# Shaping a nanobody interface with SecB

The target was the preprotein translocase subunit SecB from Anaerobutyricum hallii: MQNFELTKHQVTEANFRDNGRQKEGESSFDISGSVLLPKNGKGIIFEQEVHLGKPEENVYLYLKTLTFFTQIDESKPFVLDEANKECYPMAEKLLKETIRNVTESFGMPVIDLMVEAEPEA

The starting nanobody was: QVQLVESGGGVVQPGRSLRLSCAASGFETGNYVMGWYRQAPGKQRELVASIISGSGYINYADSVKGRFTISRDNSKNTMYLQMNSLKPEDTAVYYCAKSDVNRGSFKIYWGQGTQVTVSS

The predicted pose of the binder on its target:
Amino acid sequence: MQNFELTKHQVTEANFRDNGRQKEGESSFDISGSVLLPKNGKGIIFEQEVHLGKPEENVYLYLKTLTFFTQIDESKPFVLDEANKECYPMAEKLLKETIRNVTESFGMPVIDLMVEAEPEA
Amino acid sequence: QVQLVESGGGVVQPGRSLRLSCAASGFETGNYVMGWYRQAPGKQRELVASIISGSGYINYADSVKGRFTISRDNSKNTMYLQMNSLKPEDTAVYYCAKSDVNRGSFKIYWGQGTQVTVSS
């Protein structure tokens, strides 16, 4: 029985630059995030930031997303560790899907971070 | 070292077909995304079609849906783009590309391009 349900996933900030250079080479990416609590205290919000490359490189992408989960049974006490353990895997998958969709939409070579996912669950 | 070589471009009349090939050198044992991109004179490069190696998930640009088909022959390590019902607006240099992702980094490989010209 799940204790939290996804209620919203949204991109709140995006910045994209295609410098038009076809250079071979490896670029970095970095994913970071914070956990926020809604005002009513009965849920968990993931704020995630993605940096693909750097502004001076061939391609640069910055994304900031918010992913909201609401506690289904509000009569029960909220426990952060339980919320994080249950909800984070879905927030991570949604972020990776967003990166794939955005890179596809901008006409850069598609970057799919889910292909680095474990082949066996 | 991965290298991508496109072929099959040419000059054709509207309504005709062409098949582009992208031969990859080197073994590809992991997961990656391959795709076809095009750049018309004075325009930005745009995605035409892509295929994800593991899942086989395929995407097409709206402008080519129903006319173009991406496919792959793993035995020859070659990706294809079948382009049917060609229009003058399909005129561009076509590039194949491959993107690999590995722990905190990514690599993008481009071919040198093949010219497709659709004119009466």

The site ran along SecB's Gly107–Val115 loop, with Glu104 on a neighbouring helix and Ser27–Phe29 on a strand. The nanobody met it with its three binding loops (CDRs) and its framework. Numbering is sequential along each chain, not by an antibody scheme.

All structures and changes in binding were predicted, not measured. Each round mutated the parent sequence, meaning the best design so far.

## The CDR1 edge

In round 1, Glu28 to Thr raised predicted affinity and was kept. Neither residue made steady contact with SecB. The only new interaction, a like-charge approach of nanobody Arg45 to SecB Arg21, did not explain the gain.

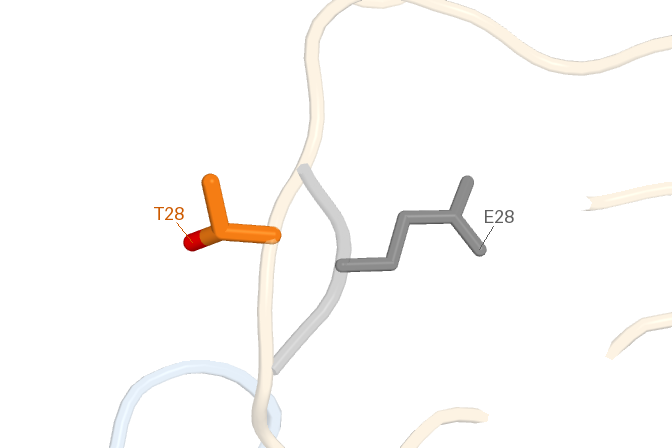
Glu28 to Thr, with the old side chain gray and the new one orange; target residues, blue in close-ups, are too distant to appear here. The close-ups each come from a single predicted structure, whose polar contacts are dashed; only those that persist from model to model count as bonds in the text.

Round 2 changed Asn31 to Trp, and the variant scored far below the parent sequence. Asn31 had rested against SecB Val115 and shared a backbone hydrogen bond with SecB Ala117. With tryptophan, no reliable binding pose emerged, perhaps because this spot suited a small polar side chain.

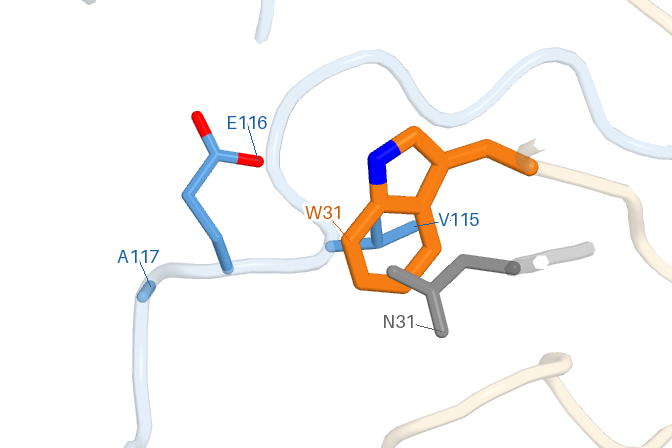
Asn31 to Trp, beside SecB Val115, Glu116 and Ala117.

## CDR3 across the target's loop and strand

Round 3 combined Ala97 to Leu, Asp100 to Leu and Ile108 to Asn, and predicted affinity fell sharply. Nanobody Ala97 and Ile108 had both touched SecB Pro109, while Asp100 lay against SecB Ala117. The variant's placement was uncertain. Disturbed packing around the proline was plausible, but no single mutation could be blamed.

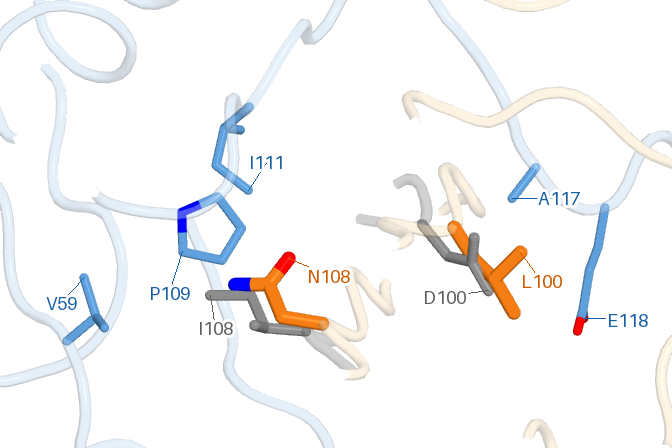
Ile108 to Asn and Asp100 to Leu, laid onto the parent's pose near SecB Pro109, Ile111 and Ala117.

With Phe106 to Tyr in round 4, the nanobody was predicted to bind far more weakly. Phe106 had nestled among SecB Ser27, Ser28, Phe29, Leu52, Gly53 and Ile111, pairing its backbone with that of Ser27. Tyrosine gave no dependable pose, suggesting that these largely nonpolar surroundings disfavored even one added hydroxyl.

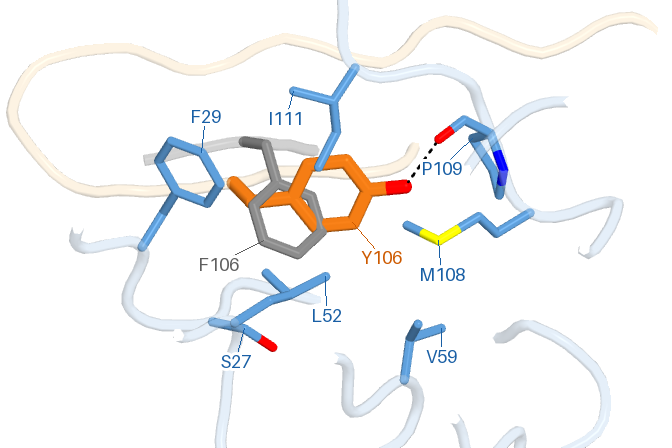
Phe106 to Tyr, among SecB Ser27, Phe29, Leu52 and Ile111.

Gly104 to Phe, in round 5, made the modelled interface deteriorate severely. Gly104 had formed a backbone hydrogen bond with SecB Phe29, whereas the variant had no clear placement. Glycine permits backbone angles that other residues resist, which may have let CDR3 meet the strand.

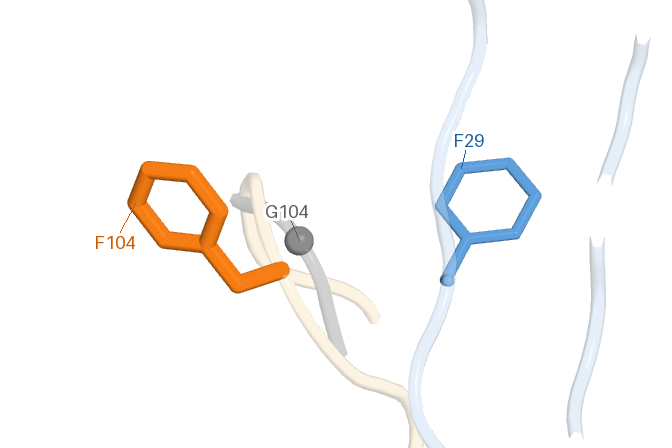
Gly104 to Phe, next to SecB Phe29.

## CDR1 beside SecB Val115

Round 6 tried Asn31 to Val, which was much less likely to bind, by the model. No trustworthy pose preserved the contacts with SecB Val115 and Ala117. Valine is close to asparagine in size, so lost polarity fitted both mutations at this position better than bulk alone.

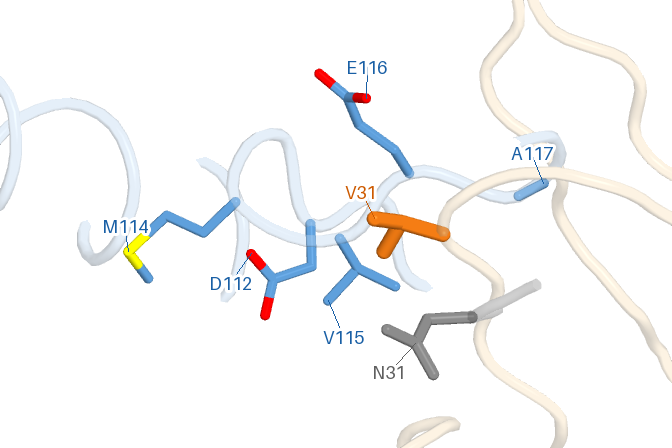
Asn31 to Val, laid onto the parent's pose near SecB Val115, Glu116 and Ala117.

## The CDR3 tip and flanks

In round 7, Phe106 to Gln lowered predicted affinity steeply. An amide replaced the ring that had met SecB Phe29, Leu52 and Ile111, and the complex became uncertain. Like tyrosine, glutamine probably brought polarity where plain hydrocarbon fitted best.

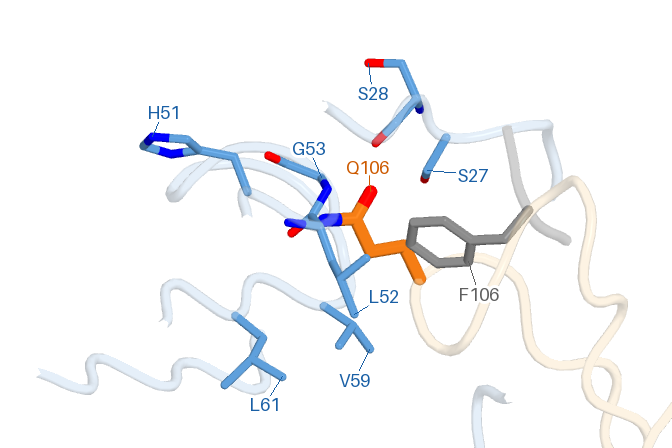
Phe106 to Gln, laid onto the parent's pose near SecB Ser27, Leu52 and Val59.

Arg103 to Ile followed in round 8 and scored far below the parent sequence. Arg103 had only grazed SecB Phe29, so its contacts did not explain why the variant lacked a convincing pose.

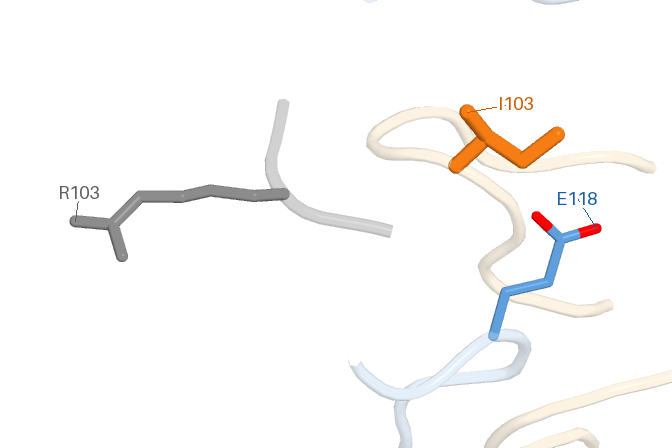
Arg103 to Ile, laid onto the parent's pose near SecB Glu118.

Round 9 changed Ile108 to Leu, and predicted binding became much weaker. Isoleucine had leaned on SecB Pro109; with leucine, the nanobody could not be placed reliably. The two differ only in branching, and the contacts offered no clear reason for so large an effect.

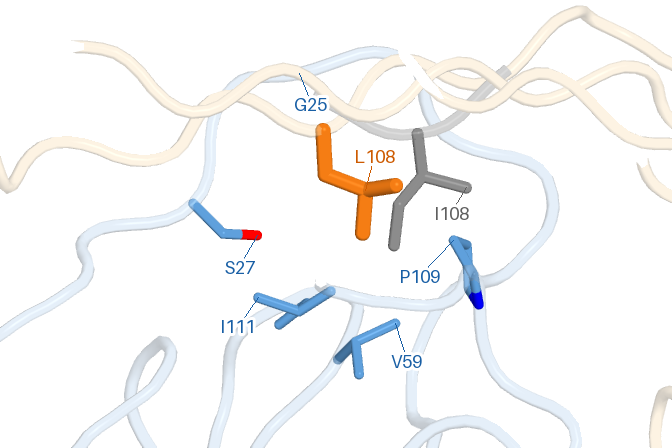
Ile108 to Leu, with SecB Val59, Pro109 and Ile111.

After Ser105 to Asn in round 10, the modelled interface deteriorated greatly. Serine had touched and hydrogen-bonded to SecB Glu26, but the variant's pose was unresolved. The longer amide may have been unable to reproduce the hydroxyl's geometry.

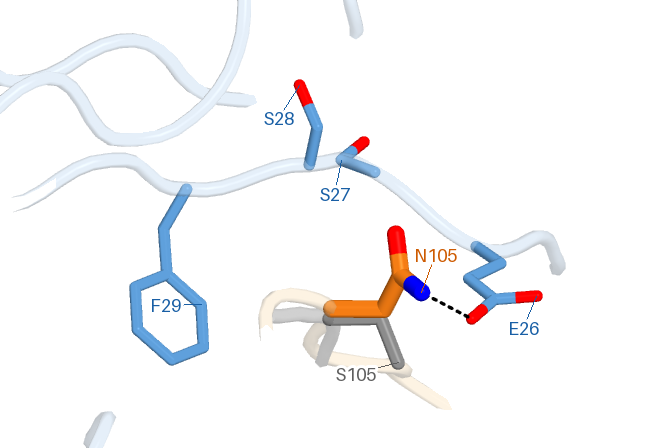
Ser105 to Asn, alongside SecB Glu26 through Phe29.

Round 11 introduced Asn102 to Tyr, which was predicted to bind more tightly and joined Thr28 in the parent sequence. Asparagine had merely brushed SecB Phe29, Ala117 and Glu118, whereas tyrosine lay against SecB Glu116 and Pro119. Elsewhere, nanobody Val33 reached SecB Val115, and SecB Glu120 gained a salt bridge with nanobody Lys107 and a hydrogen bond with nanobody Tyr109. The like-charge approach to SecB Arg21 also disappeared. Both the broad ring and these adjustments may have helped.

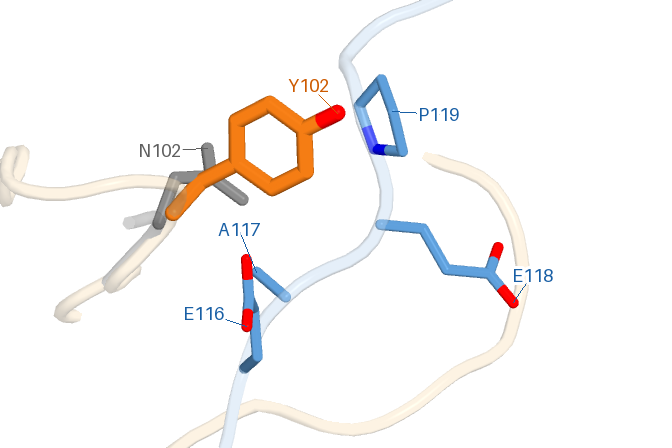
Asn102 to Tyr, beside SecB Glu116 through Pro119.

Predicted affinity fell with Val101 to Ile in round 12. Valine had contacted SecB Phe29 and Leu113 and made a backbone hydrogen bond with SecB Ala117. Isoleucine kept only Leu113 and added SecB Ile111. Nanobody Ile52 gained a contact with SecB Val115, but nanobody Val33, Tyr57 and Asp100 lost packing, suggesting that one extra carbon shifted the wider fit.

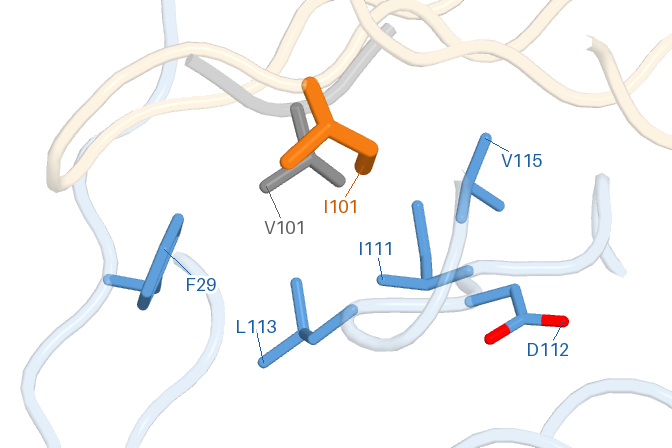
Val101 to Ile, among SecB Phe29, Ile111 and Leu113.

## Across the CDRs and around SecB Val110

Round 13 brought together Val33 to Lys, Tyr57 to Arg and Tyr102 to Phe, making binding far less likely, by the model. In CDR1, Val33 had covered SecB Val110 and Val115. In CDR2, Tyr57 had touched SecB Arg100 and hydrogen-bonded to SecB Glu104, while CDR3's Tyr102 had met SecB Glu116 and Pro119. No credible pose remained. New positive charges beside valines and an arginine could have been costly, but no mutation was tested alone.

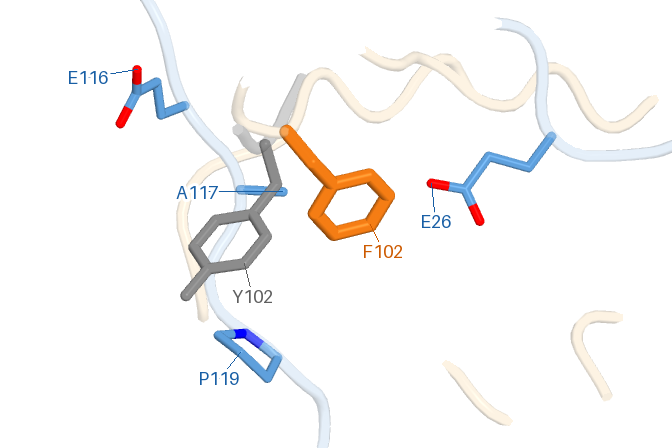
Tyr102 to Phe, near SecB Glu116, Ala117 and Pro119.

Round 14 combined Thr29 to Ser, Gly30 to Ser and Ile108 to Leu; the modelled interface improved, and all three were kept. Both CDR1 positions skimmed SecB Glu118 before and after. Nanobody residue 108 lost a backbone hydrogen bond with SecB Gly25 but extended its nonpolar packing from SecB Pro109 to Val59 and Ile111. Leucine alone had scored far lower in round 9, so its effect apparently depended on context, whether Tyr102, the serines or both.

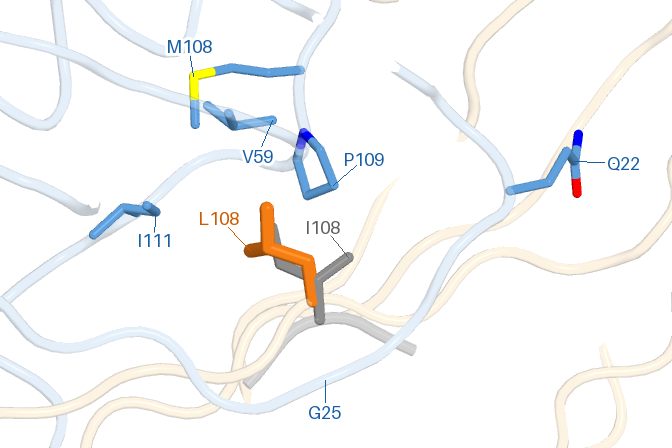
Ile108 to Leu, with SecB Gly25, Val59, Pro109 and Ile111.

In round 15, Ser99 to Leu in CDR3 sharply reduced predicted affinity. Serine had hydrogen-bonded to the backbone of SecB Val110. Leucine's bulkier side chain cannot do so, which may explain why no well-defined pose formed.

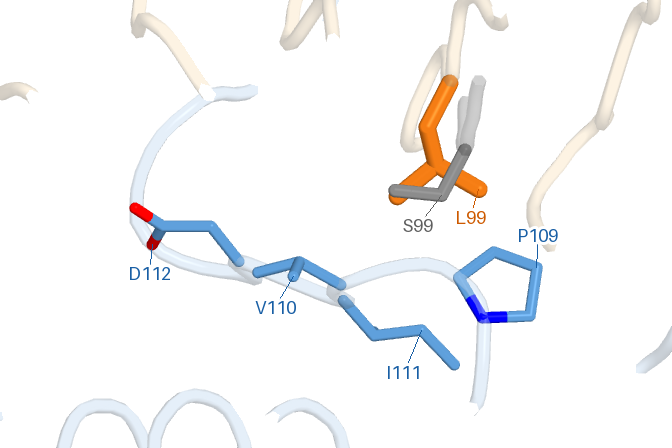
Ser99 to Leu, against SecB Pro109 through Asp112.

## The whole interface

The best design came from round 14 and carried Thr28, Ser29, Ser30, Tyr102 and Leu108. It scored far above the start, with moderate confidence in its predicted interface.

Its sequence was: QVQLVESGGGVVQPGRSLRLSCAASGFTSSNYVMGWYRQAPGKQRELVASIISGSGYINYADSVKGRFTISRDNSKNTMYLQMNSLKPEDTAVYYCAKSDVYRGSFKLYWGQGTQVTVSS

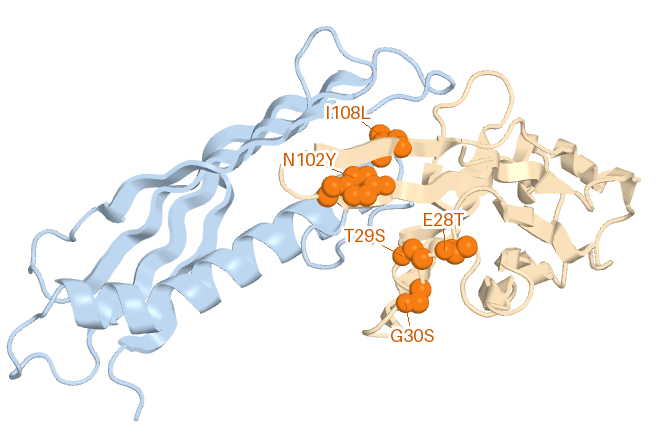
The final complex, with SecB pale blue, the nanobody pale orange and side chains that differ from the start as orange spheres.

Along SecB's strand and the adjoining Glu26, the predictions favored a binder with glycine at 104, a small hydroxyl at 105 and a nonpolar aromatic ring at 106. Along SecB's long loop, they favored polar Asn31 and Ser99, compact Val101, broad Tyr102 and an aliphatic residue at 108, whose best shape depended on context. The nanobody's framework Tyr37 and Trp110 also held that loop, while its Tyr57 and Asn59 hydrogen-bonded to SecB Glu104, though none of these was varied alone.

The predictions argued against added polarity at binder position 106, extra bulk at 99, 101, 104 or 105, and hydrophobic replacements for Asn31 or Arg103.